Designing a minibinder against a Knr4/Smi1-like protein

The target is a bacterial Knr4/Smi1-like domain-containing protein.

Target sequence: MFDKISLINDAAKLFLSSESEVDEAEVKLGICFPSGYREYVTRFGEGILGGTYVRIYPPHRILSGINNNEEWRQRIMQYWFWDNGRDTLSKETALESIIIGDTYDGDELIVHASHPERIHVLPRYSEDIHIAGNGLAEAMEWLCSSGVLTEAFDDRIFEPFDSRAQRS

Starting binder sequence: MSALERLVAAVERAMEWALRRGERDLGAALDRFETIFFTLADWYGFRAEDRLELYEELRREYRRRFLERLARE

Every structure and outcome here is a computed prediction, not a measurement.

Trial 1 changes the binder from W to R at position 17 and D to E at position 31. Predicted affinity improves, making this variant the incumbent, the best design so far. In helix 1, arginine gives up tryptophan's contact with target Y104, keeps F153 and hydrogen bonds to the G50 backbone. In helix 2, E31 loses aspartate's hydrogen bonds to target Y125. The new backbone bond may explain the gain, though neither substitution is tested alone.

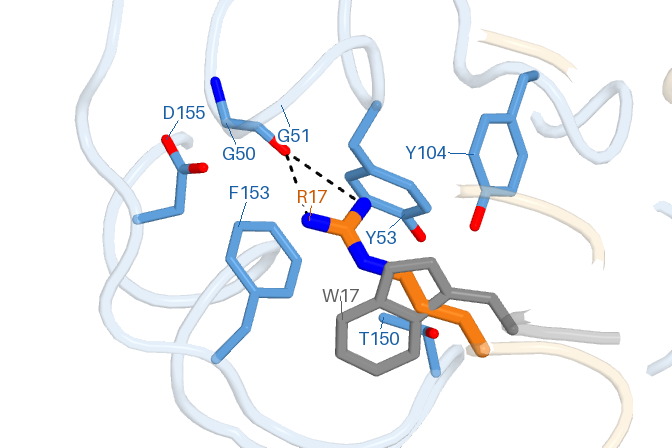
W to R at position 17 near target G50, Y104 and F153, with the old side chain gray, the new one orange and target residues blue. In every panel, a dashed line is a polar contact in that particular model; only those that persist from model to model count as bonds in the text.

Trial 2 makes R to K at position 21 and F to Y at position 46. Predicted engagement of the target wanes. Lysine keeps the salt bridge to target D105 but drops a hydrogen bond to the L149 backbone, perhaps because it lacks arginine's branched head. Binder loop residue 46 shifts from target S168 to R167.

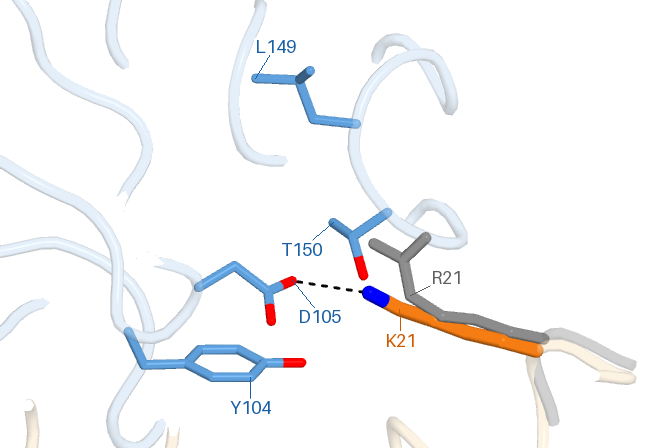
R to K at position 21, beside target D105 and L149.

Trial 3 combines I to L at position 36, W to N at 43, Y to D at 44 and R to H at 51. This variant's predicted binding is far weaker than the incumbent's, with no reliable placement on the target. Binder W43 had rested against target I48, Y53 to R55 and D102 to Y104, and Y44 against I48 and E159. Small polar replacements probably leave that surface unfilled.

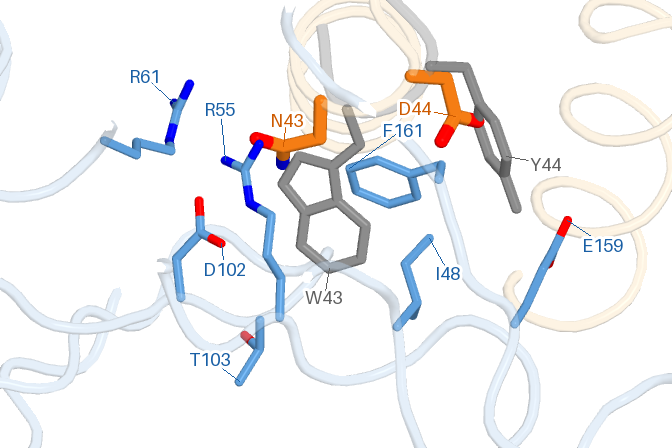
W to N at position 43 and Y to D at 44, overlaid on the incumbent's pose near target I48, R55 and E159.

Trial 4 makes R to E at position 20 and F to Q at position 46. Predicted affinity stays about level, and the incumbent remains. The binder loses its salt bridge to target E151 and its loop contact with S168, suggesting that neither is essential.

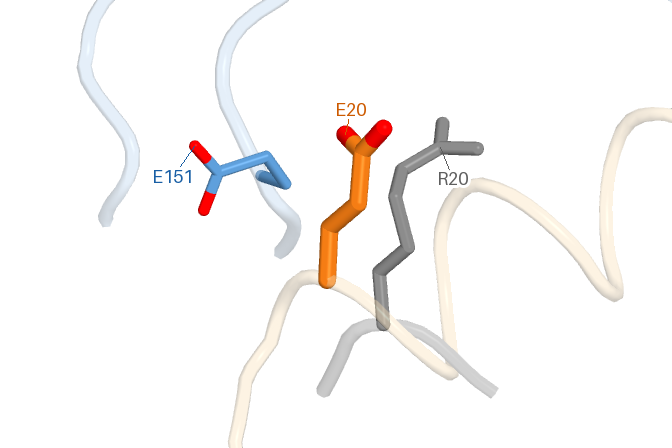
R to E at position 20, beside target E151.

Trial 5 makes R to H at position 13 and L to P at position 40. Modelled engagement falls sharply, leaving no dependable complex. Binder R13 had hydrogen bonded to the target's G51 backbone, while L40 lay against target Y104. Proline may distort helix 2, and histidine may lack arginine's reach.

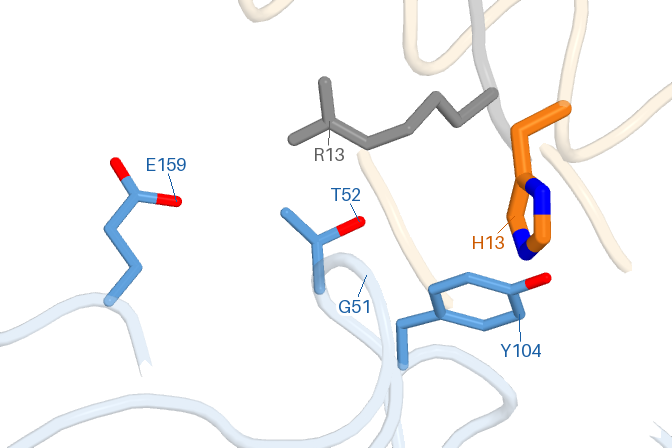
R to H at position 13, overlaid on the incumbent's pose near target G51 and T52.

Trial 6 makes R to G at position 17 and R to K at position 51. Binding is predicted to be weaker than the incumbent's. Glycine loses the contacts with target G50 and F153 and tends to loosen helices. That seems the likelier cause, since R51 in binder helix 3 only grazed target S168.

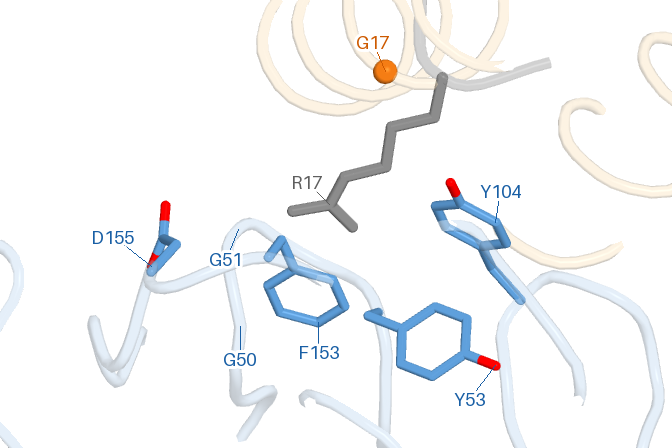
R to G at position 17, near target G50 and F153.

Trial 7 makes A to M at position 18 and T to N at position 39. Predicted affinity rises, and both substitutions carry forward. Where threonine in helix 2 simply rested against target Y104, asparagine's amide hydrogen bonds to that residue's backbone. Binder M18 makes no lasting target contact, so N39 is the more plausible contributor. Elsewhere, binder I36 gains contact with target D105, while binder D42 loses its salt bridge to R55.

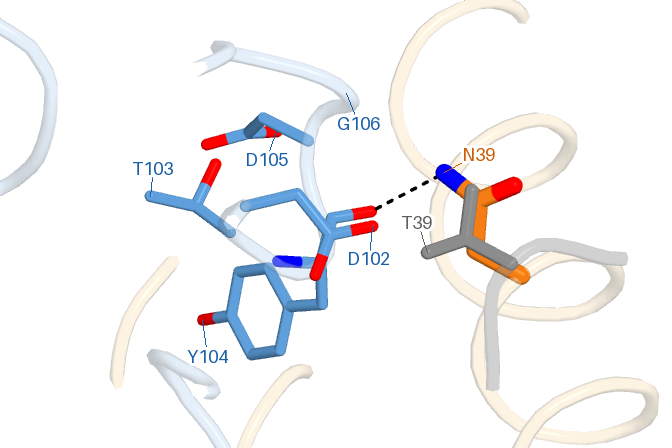
T to N at position 39, beside target Y104 and D105.

Trial 8 makes W to Q at position 43 and G to H at position 45. Predicted engagement drops steeply, and the binder's placement becomes uncertain. Glutamine probably cannot replace the broad ring lying against target I48, Y53, R55 and Y104. Binder G45 only brushed target Q166, but its loop may need glycine's flexibility.

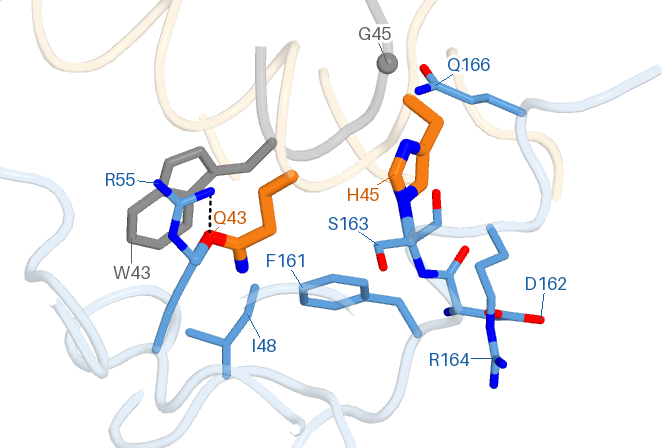
W to Q at position 43 and G to H at 45, near target I48, R55 and Q166.

Trial 9 combines E to R at position 34, L to I at 40, D to E at 42 and L to K at 58. This variant's predicted binding is stronger, and it becomes the incumbent. Of the substituted residues, only I40 steadily touches the target, adding T52 to leucine's contact with Y104. Binder R13 and Y44 gain hydrogen bonds to T52, and W43 settles against it too. Isoleucine's branching near the backbone may suit this spot, though its effect is not isolated.

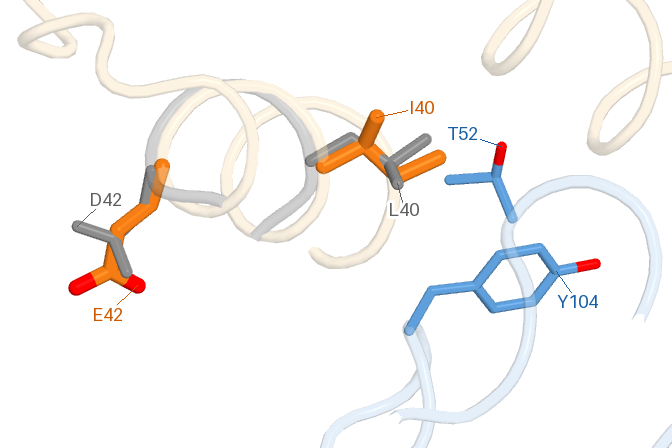
L to I at position 40 and D to E at 42, with target T52 and Y104.

Trial 10 makes I to L at position 40 and W to F at position 43. Predicted affinity declines from the incumbent's. Phenylalanine keeps target I48 and R55 and reaches F161, but loses T52, Y53, T103 and Y104. Leucine also loses target T52, and the hydrogen bonds to it from binder R13 and Y44 disappear. Even these conservative substitutions seem to spoil the fit.

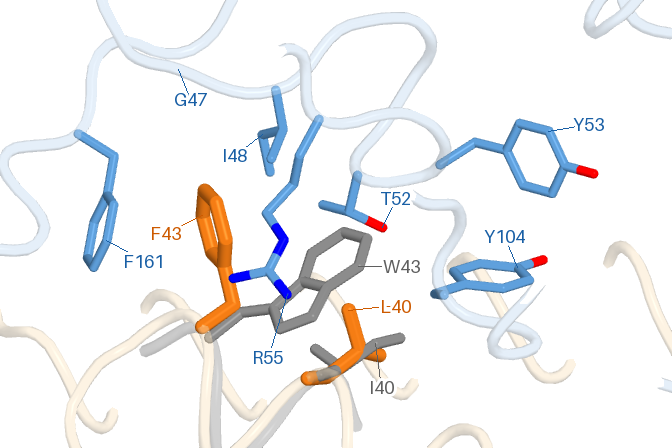
W to F at position 43 and I to L at 40, near target I48, T52, R55 and Y104.

Trial 11 combines A to D at position 10, I to H at 36, W to Q at 43 and Y to I at 44. Modelled engagement wanes greatly, and no credible bound arrangement emerges. Both aromatic side chains beside target T52 are gone, and a charge replaces the alanine that touched it. Either change could be responsible, as could disturbing binder I36 against target Y104 and D105.

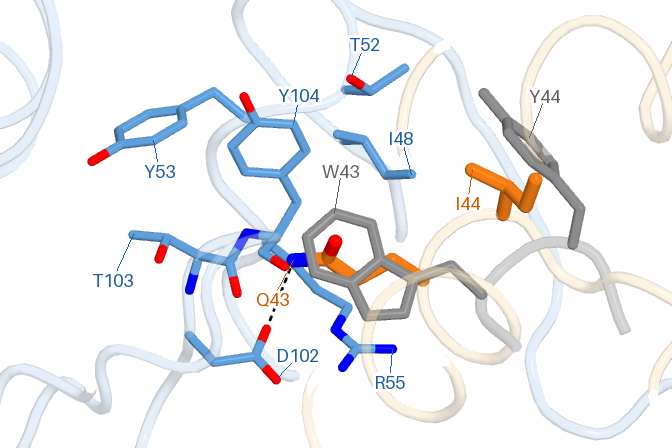
W to Q at position 43 and Y to I at 44, near target I48, T52 and Y104.

Trial 12 combines R to H at position 6, A to W at 14, I to T at 40 and Y to S at 44. Predicted binding is far weaker than the incumbent's, with no trustworthy pose. Tryptophan may crowd target Y104 where alanine fitted. The other substitutions remove side chains that held target E159 and T52, so the blame cannot be assigned.

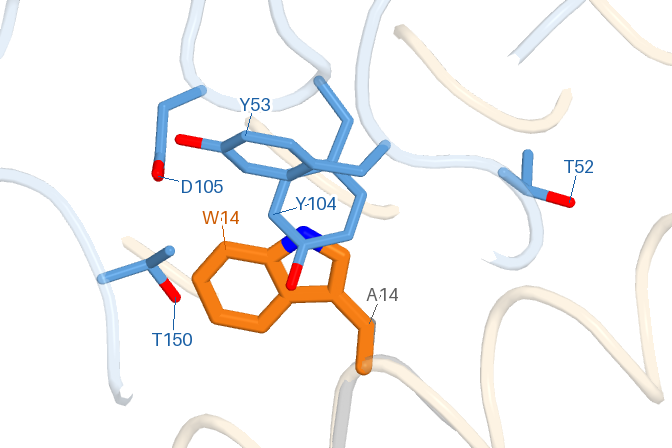
A to W at position 14, overlaid on the incumbent's pose near target T52 and Y104.

Trial 13 makes R to H at position 32 and I to A at position 36, both in helix 2. Predicted affinity declines. Histidine still touches target Y125 but loses the D105 salt bridge and the L149 backbone bond, while alanine keeps only Y104. Binder R21 turns to D105, abandoning the backbone of target G147, V148 and T150. A long, positive side chain at 32 may organize this network.

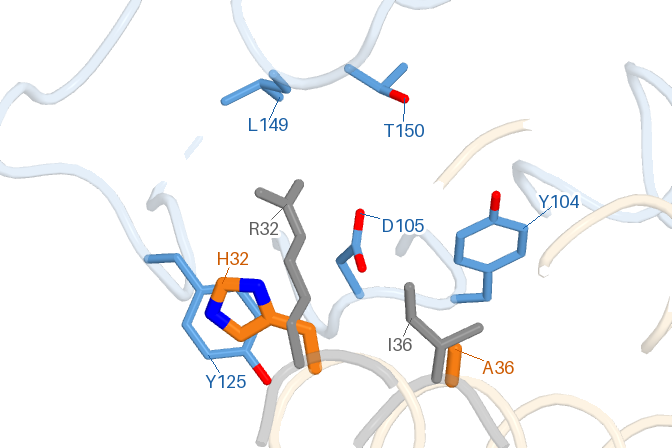
R to H at position 32 and I to A at 36, near target Y104, D105 and Y125.

Trial 14 combines I to A at position 36, W to R at 43, A to P at 48 and Y to F at 62. Predicted engagement weakens. Arginine forms a salt bridge with target D102, but sits near the like charge of R55 and loses T52, Y53 and T103, plausibly a poor trade. Alanine again loses target D105. The helix 3 substitutions make no stable target contact, though they could affect the fold.

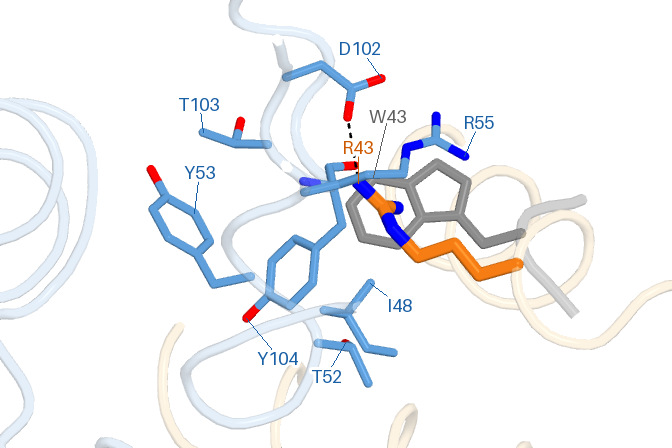
W to R at position 43, near target R55, D102 and Y104.

Trial 15 combines A to Y at position 10, R to S at 17, E to R at 31 and I to A at 40. This variant's computed binding is much weaker than the incumbent's, and its position is unresolved. Tyrosine may be too large beside target T52, while serine and alanine are probably too short to preserve contacts with target G50, F153 and T52.

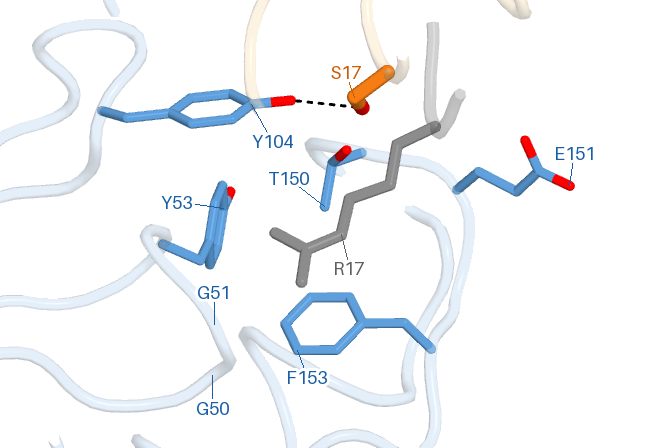
R to S at position 17, near target G50 and F153.

Trial 16 makes N to T at position 39 and I to L at position 40, restoring the starting residues there. Predicted affinity falls far below the incumbent's. Both still touch target Y104, but the hydrogen bond to its backbone is gone. Target T52 also loses its packing with binder positions 40 and 43 and its hydrogen bonds with R13 and Y44. This supports N39 and I40 as a pair, without separating their shares.

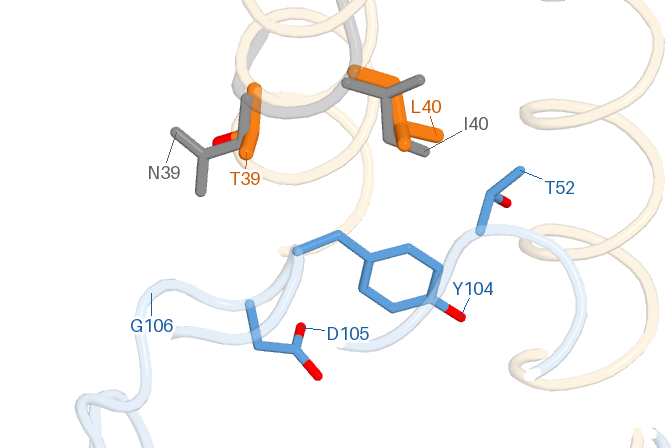
N to T at position 39 and I to L at 40, beside target T52 and Y104.

Trial 17 makes E to W at position 31 and N to H at position 39. Modelled engagement drops sharply. Histidine keeps the hydrogen bond to the target's Y104 backbone and adds packing there, while tryptophan, like glutamate, merely skims target Y125. The contacts do not explain this loss.

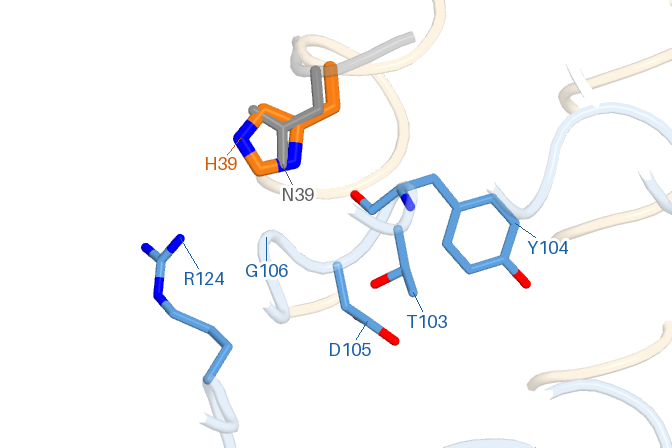
N to H at position 39, near target Y104 and D105.

Trial 18 combines R to Q at position 6, R to H at 21, T to K at 35 and Y to F at 44. Binding is predicted to be far weaker than the incumbent's. Glutamine loses the salt bridge to target E159, and phenylalanine, lacking a hydroxyl, loses the hydrogen bonds to T52 and E159. Histidine holds target T150 but not G147 or V148. Lysine gives up a hydrogen bond to target Y125 and brings positive charge near R124. Any of these could contribute.

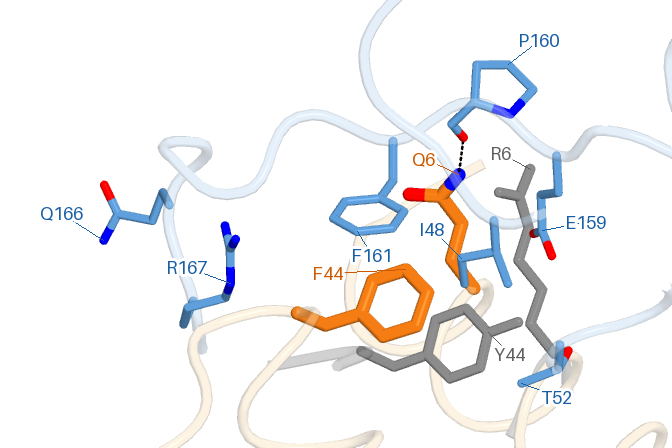
Y to F at position 44 and R to Q at 6, near target T52, E159 and F161.

The best design overall comes from trial 9, and its predicted binding is far better than the starting design's. It carries R17 and E31 from trial 1, M18 and N39 from trial 7, and R34, I40, E42 and K58 from trial 9.

Final binder sequence: MSALERLVAAVERAMERMLRRGERDLGAALERFRTIFFNIAEWYGFRAEDRLELYEEKRREYRRRFLERLARE

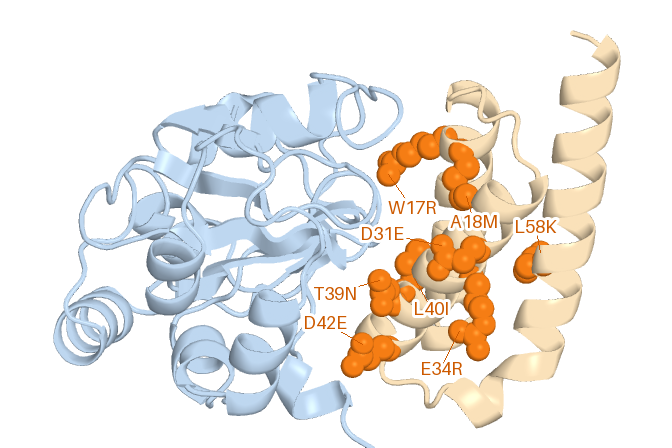
The final complex, with the target pale blue, the binder pale orange and side chains that differ from the start as orange spheres.

The predictions favor a binder whose helix 2 fits closely around target T52 and Y104. That means tryptophan's broad ring at 43, isoleucine at 40, asparagine at 39 to bond with the Y104 backbone, and tyrosine at 44 to bond with T52 and E159. Binder I36 adds packing on target Y104 and D105, and binder T35 bonds to target Y125. Around this core, the favored residues are arginines: at 6 and 32 for the target's acidic E159 and D105, and at 13, 17 and 21 for its loop backbones.

The predictions disfavor variants that replace binder W43 or Y44, shorten those arginines, put bulk or charge in place of A10 or bulk in place of A14, introduce proline into helix 2, or bring positive charge near target R55 or R124. Binder positions 20 and 46 appear more tolerant. Because every trial changes several residues, each of these single-position preferences remains an inference.